Researcher: The target is a DUF2087 domain-containing protein from Eubacteriales, with this sequence: MDDREKLQRYLTEDGLLKQYPSKKPLRMLALARIAEHFEMGRKYTEKEVNEIIRGSQTFSDHELIRRELFTYGFLGRLRDGSSYWREKKGVE

The starting nanobody, numbered sequentially rather than by an antibody scheme, is: EVQLVESGGGLVQAGGSLRLFCAASGFTLSDYLVAWLRQAPGKRREWVALIAESGSTYYADSVKDRFTISRDNAKNTVSLQMNSLKPEDTAIYFCARRSKKRRTLWGQGTQVTVSS

Co-folded model of the target and the binder:
């Protein structure tokens, strides 16, 4: 079974992430899916990033997802966290 | 009882415009993240636009600069202005209330058909 097909079990009918997968390949797919909601070339505050993540998932841990998006290179940020941007990793 | 009701769909020629409305009853829309989604034949529902409680707006790349989501707190409605419509925009459009602890509340959907 393809990993994209396995990911479907972690999504609602409308494509929101309802559970963060434990397996890294599935986590990468989940994060890439959420990263698609960020516009290339736009700068975001941390609050705006959190708002987009809250609109992309049904569980309450948007801070975890934000850290994971940064850690795995889907988002970049300034050292002080005052500005975030989408990286090309999720475009492929 | 809580409800969302979409309206404003219809048939329009490519390049034209439509304005969709999402009316809420039984709760205050401005307390929630509200999204527009669409579902084309044979495809999954896809996210189109989001308006947060703060009033900040976010859009999918495919509709950026053509669609505008806005909220009218006095009328308890969210709207989607759709300009420069393309045949690819043909879909059933849904509004949705996001919730951290409850499942998403959906409207019934409104059909938008864009002819070439």
């Amino acid at each position: 079974m393809d990993d994209r097909e396995k990911l479907q079990r972690y999504l609602t009918e409308d494509g929101l992430l309802k559970q963060y997968p434990s397996k890294k390949p599935l986590r990468m797919l989940a994060l890439a899916r959420i990263a698609e909601h960020f516009e290339m070339g736009r700068k975001y505050t941390e609050k705006e990033v959190n708002e987009i993540i809250r609109g992309s998932q049904t569980f309450s841990d948007h801070e975890l997802i934000r850290r994971e998006l940064f850690t795995y290179g889907f988002l970049g940020r300034l050292r002080d966290g005052s500005s975030y941007w989408r990286e090309k990793k999720g475009v492929e | 009882e809580v409800q969302l009701v979409e309206s404003g769909g219809g048939l329009v020629q490519a390049g034209g415009s439509l304005r969709l409305f999402c009316a809420a009853s039984g709760f205050t829309l401005s307390d929630y993240l509200v999204a527009w989604l669409r579902q084309a034949p044979g495809k999954r529902r896809e996210w189109v636009a989001l308006i947060a409680e703060s009033g900040s707006t976010y859009y999918a790349d495919s509709v950026k600069d053509r669609f505008t989501i806005s909220r009218d707190n006095a009328k308890n409605t969210v709207s989607l202005q759709m300009n420069s419509l393309k045949p690819e925009d043909t879909a059933i459009y849904f509004c949705a209330r996001r919730s951290k602890k409850r499942r998403t509340l959906w409207g019934q959907g409104t059909q938008v058909t864009v002819s070439s």

Modeller: Every structure and binding effect here is a computed estimate, not a measurement.

Researcher: Up, down or flat: what do L33V in CDR1 and Y58H in CDR2 do to binding?

Modeller: Down, in the prediction. The parent's L33 rests against target R54, while its Y58 lies against target R42, Y44, E48, E51 and I52 and hydrogen-bonds to E51. The mutant cannot be placed confidently. Both side chains shrink and may cover less surface, but their effects can't be separated.

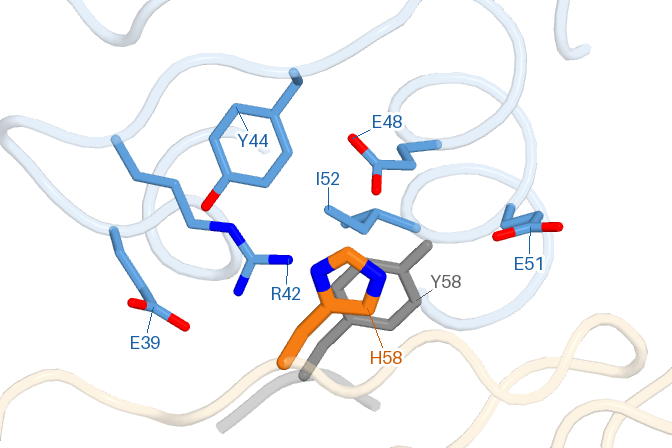
Y58H, with the old side chain gray, the new one orange, and target residues including R42, Y44 and E51 blue. These views use one predicted model apiece and draw its polar contacts as dashes; a bond that most other predictions lack is treated as absent in the text.

Researcher: Where does R103Y, in CDR3, stand relative to the parent?

Modeller: Ahead in predicted binding, so it becomes the parent. The arginine has no stable contact, whereas tyrosine sits against target L16 and hydrogen-bonds to the backbone of target G55, plausibly anchoring the loop. Binder R44 also reaches target L11 and T12, although the binder's A52 and S54 lose target E51, and its K64 loses a salt bridge to target E39.

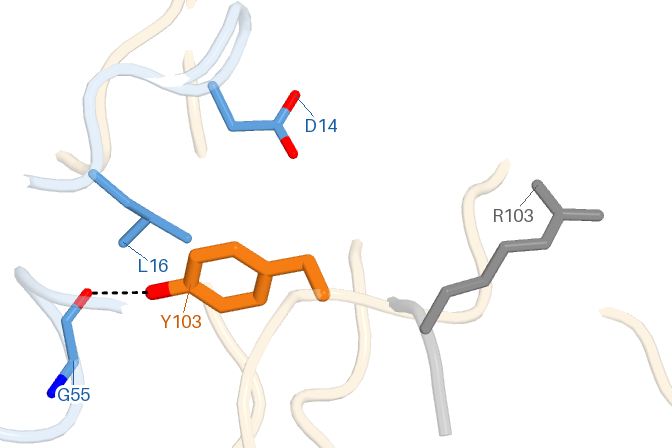
R103Y near target D14, L16 and G55, with the old binder laid onto the new pose.

Researcher: Would Y58W bind any differently?

Modeller: Yes, far more weakly, by prediction. Tyrosine's contacts with target R42, E48, E51 and I52 give way to an uncertain pose. Tryptophan is aromatic too, so I suspect its double ring is too bulky here.

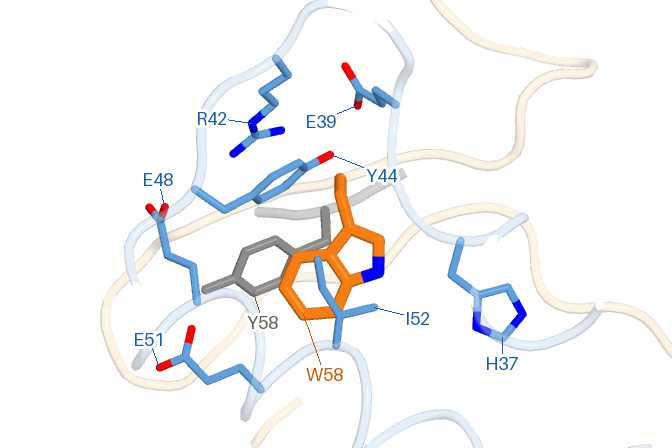
Y58W amid target R42, Y44, E48, E51 and I52.

Researcher: I only want improvements. Does Y59N in CDR2 with R102Q in CDR3 qualify?

Modeller: It qualifies: computed binding rises, and both substitutions are kept. Y59 leans on target E39, while asparagine only grazes E39 and H37. Residue 102 just brushes target L16 either way. Binder A52 regains target E51, and binder A60 meets target H37. The binder may settle better, but the contacts don't show which substitution helps.

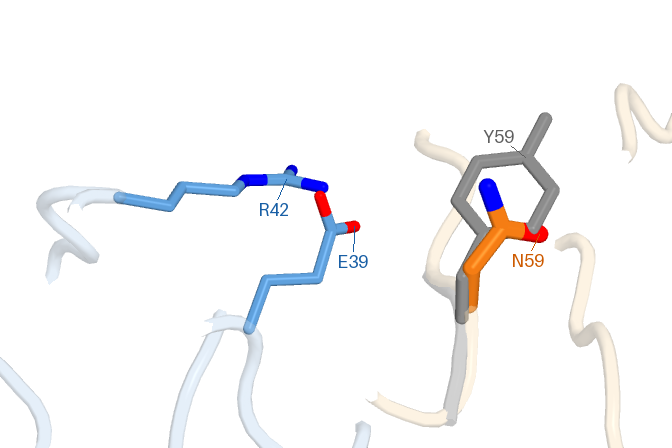
Y59N beside target E39 and R42.

Researcher: Is binding up, down or flat with T57Q and Y58F, both in CDR2?

Modeller: Predicted to be about flat, so the parent stays. Residue 57 bonds to target R42 through its backbone, which glutamine preserves. Phenylalanine keeps all of tyrosine's packing but loses the hydrogen bond to target E51, suggesting that the ring matters more than the hydroxyl. Binder E46 also comes near the like-charged target E36.

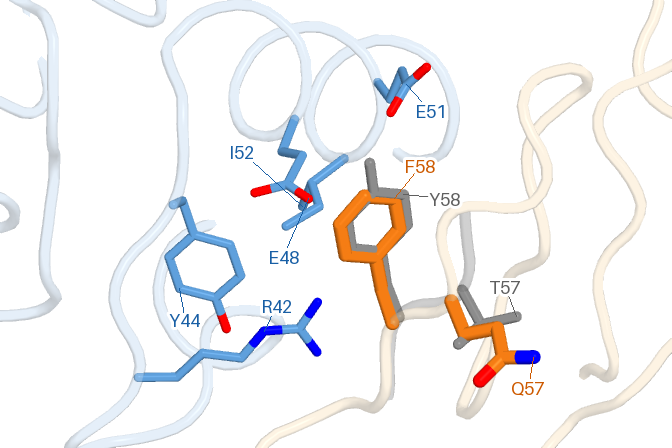
Y58F and T57Q with target R42, Y44, E48, E51 and I52.

Researcher: How does V34I, in CDR1, compare with the parent?

Modeller: Roughly level in the model, and it isn't kept. Neither side chain holds a contact with the target, so the extra carbon probably goes unnoticed. Binder E46 newly touches target R33, without evident benefit.

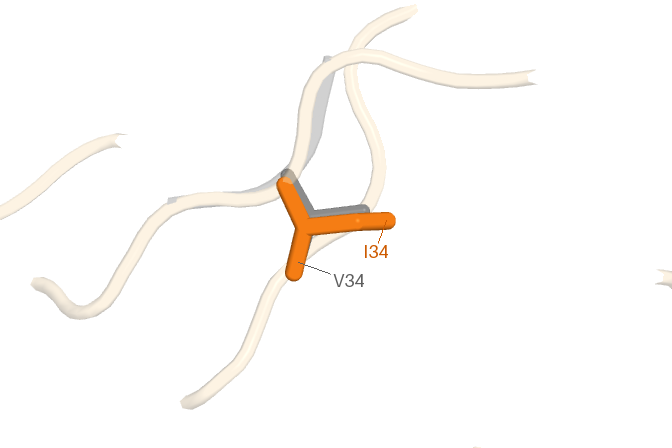
V34I, with no target residue near enough to draw.

Researcher: Would S56N with Y58D, in CDR2, change binding?

Modeller: Yes, it is expected to be much weaker, with no reliable pose. Binder S56 only skims target E51. Aspartate at 58 removes the ring and would put a negative charge near target E48 and E51. That is the likelier cause, though S56N may contribute.

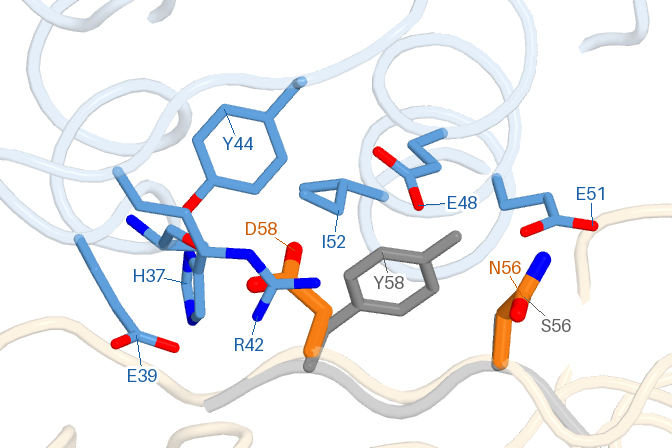
Y58D and S56N laid onto the parent's pose, near target R42, Y44, E48 and E51.

Researcher: Does the reversion Y103R count as an improvement?

Modeller: It doesn't; predicted binding falls sharply. Arginine replaces neither the packing on target L16 nor the bond to the G55 backbone, and binder R44 loses target L11, T12 and E13. Binder L50 and S54 pick up target G55 and E51 respectively, evidently too little to compensate.

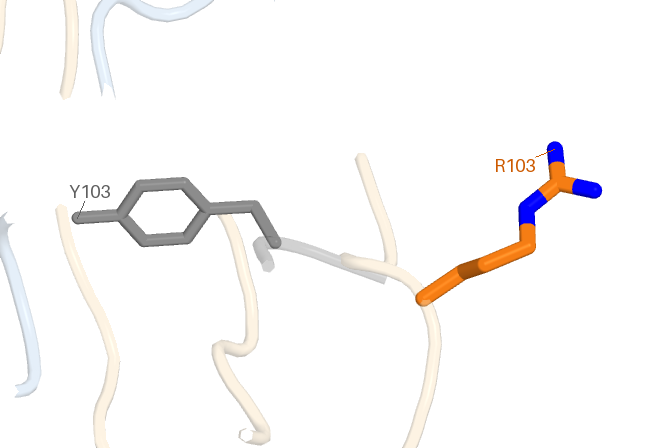
Y103R, with the old binder laid onto the new pose and no target residue within drawing range.

Researcher: Which way does binding go with E53L in CDR2 plus Y103F?

Modeller: Far down, the model says, and the pose becomes uncertain. Leucine cannot make E53's salt bridge to target R54, and phenylalanine lacks the hydroxyl for bonding to target G55. Either loss, or both, could be responsible.

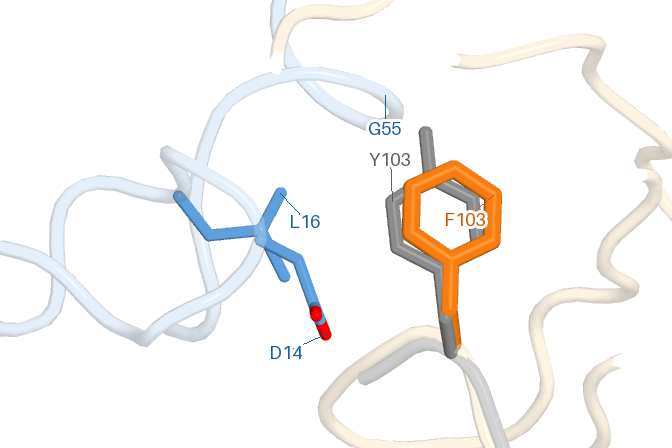
Y103F laid onto the parent's pose, by target D14, L16 and G55.

Researcher: Where does Y58F with R98M, in CDR3, stand?

Modeller: Ahead of the parent in computed binding, and both are carried forward. F58 again keeps the ring's packing without the bond to target E51. R98 touches target L16 and bonds to the backbone of target R54 and Q57; methionine instead lies against target G55, whose exposed backbone may suit a flexible, nonpolar neighbor. Binder S54 bonds to target E51 and binder K101 meets target T58, while binder A60 leaves target H37. Y58F was neutral alongside T57Q, which points toward R98M, but that substitution is not isolated.

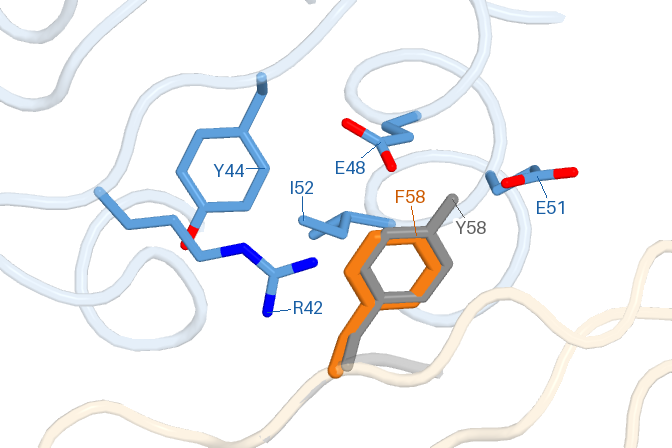
Y58F against target R42, Y44, E48, E51 and I52.

Researcher: Does S56A, in CDR2, make any difference?

Modeller: Yes, modelled binding is much weaker. Serine only brushes target E48 and E51, and alanine still brushes E51, which hardly explains such a drop. Elsewhere, binder M98 loses target G55, binder W47 changes how it bonds to target H37, and binder R44 gains target Q8. Perhaps the serine hydroxyl helps shape the loop.

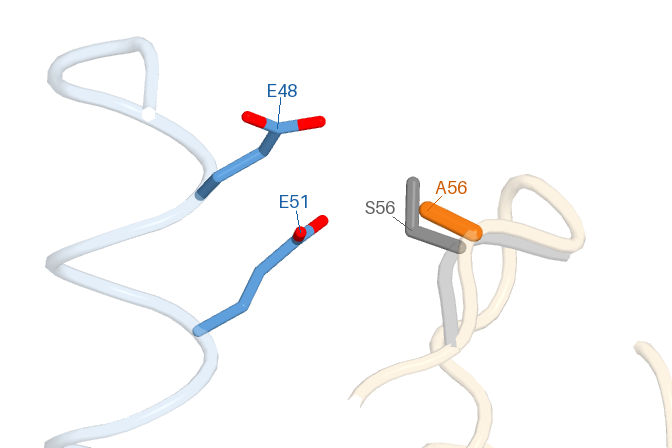
S56A near target E48 and E51.

Researcher: Would L33H earn a place as an improvement?

Modeller: No, predicted binding drops steeply, and no dependable pose emerges. Leucine offers a nonpolar surface to target R54, presumably along the arginine's hydrocarbon stem. A flat, polar histidine may fit that poorly.

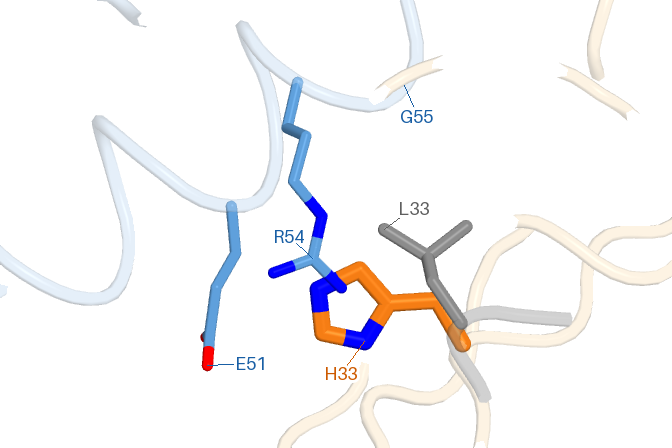
L33H laid onto the parent's pose, beside target E51, R54 and G55.

Researcher: Up, down or flat for L33F with E53D?

Modeller: Down by a large predicted margin. Phenylalanine keeps leucine's contact with target R54 and adds E51, but aspartate loses the salt bridge to R54, probably because it is a carbon shorter. Binder R44 and R45 also let go of target G15, and binder W47 loses its backbone bond to target H37. The larger ring could be shifting the binder, so I can't blame E53D alone.

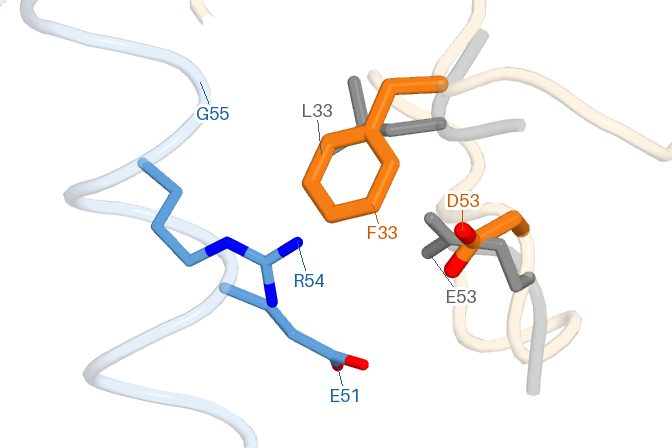
L33F and E53D with target E51, R54 and G55.

Researcher: How does F58R stand against the parent?

Modeller: Far behind in expected binding, without a trustworthy pose. Arginine might seem suited to target E48 and E51, but it gives up the ring that packs against them and against Y44 and I52, and it brings positive charge near target R42. Shape seems to outweigh charge pairing here.

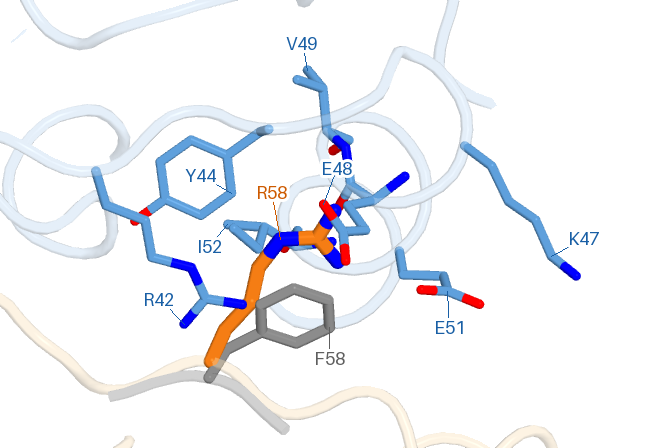
F58R laid onto the parent's pose, among target R42, Y44, E48, E51 and I52.

Researcher: Would Y103S bind differently?

Modeller: Yes, the prediction is far weaker binding. Serine has a hydroxyl but apparently lacks the reach, losing both target L16 and the G55 backbone. Binder R44 and R45 also lose contacts with target T12, E13 and G15. New contacts from binder L50, M98 and W106 don't make up for it.

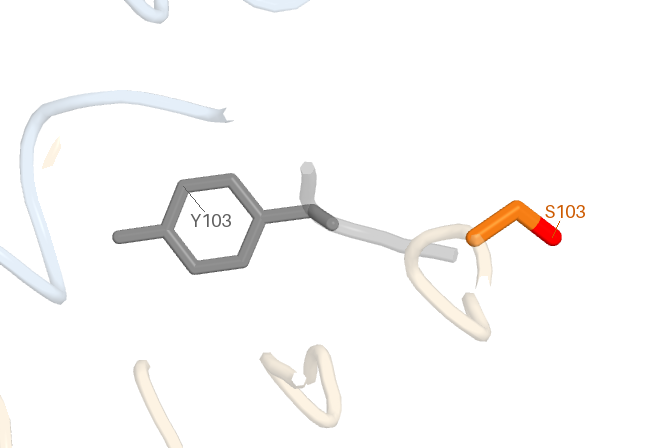
Y103S, with the old binder laid onto the new pose and no target residue close enough to show.

Researcher: Does S54K in CDR2 with Q102F in CDR3 qualify as a gain?

Modeller: It doesn't; computed binding falls a long way and the pose is unresolved. Binder S54 hydrogen-bonds to target E51, and lysine may be too long there despite its complementary charge. Q102 only grazes target L16 and T58, where a ring might crowd the loop. Either could be the cause.

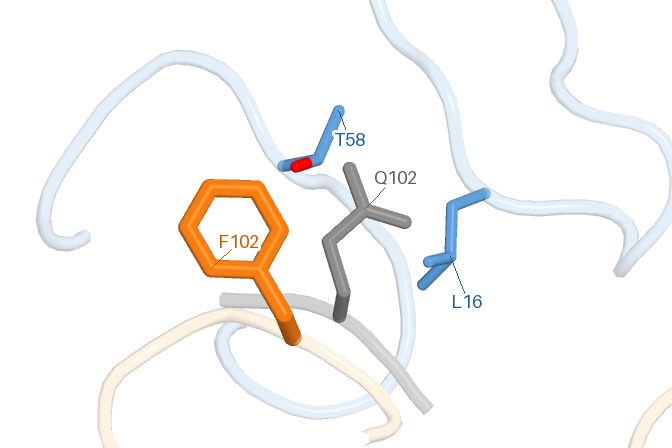
Q102F laid onto the parent's pose, near target L16 and T58.

Researcher: Which design comes out best overall?

Modeller: The one carrying Y58F, Y59N, R98M, R102Q and R103Y, with a confidently modelled interface and far better predicted binding than the start: EVQLVESGGGLVQAGGSLRLFCAASGFTLSDYLVAWLRQAPGKRREWVALIAESGSTFNADSVKDRFTISRDNAKNTVSLQMNSLKPEDTAIYFCARMSKKQYTLWGQGTQVTVSS

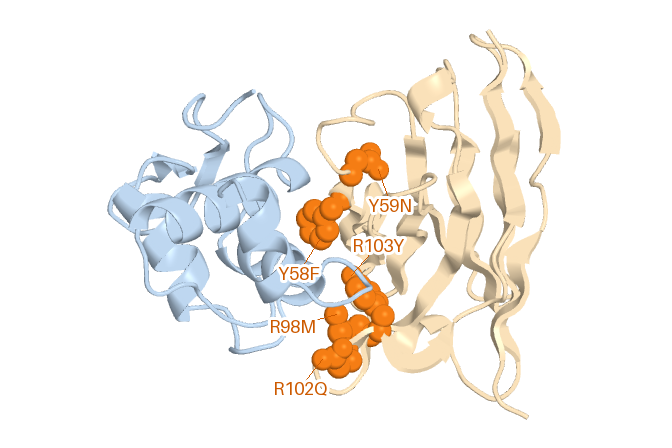
The final complex, with the target pale blue, the binder pale orange and side chains differing from the start as orange spheres.

Researcher: What does this target want from a binder?

Modeller: The predictions favor phenylalanine or tyrosine at binder position 58, against target R42, Y44, E48, E51 and I52, and tyrosine at 103, reaching target L16 and the G55 backbone. They favor L33 and E53 around target R54, and small serines at 54 and 56 near target E51. Methionine at 98 fits against target G55, though the evidence for it and for E53 and S54 comes from paired substitutions.

The framework contributes too: binder R44, R45 and W106 hold the target's Q8 to G15 stretch, W47 lies against target H37, and D61 forms a salt bridge with target R86.

The predictions disfavor tryptophan or charge at 58, arginine or serine at 103, histidine at 33 and alanine at 56. That last case warns that even a residue with little direct contact may not be free to change.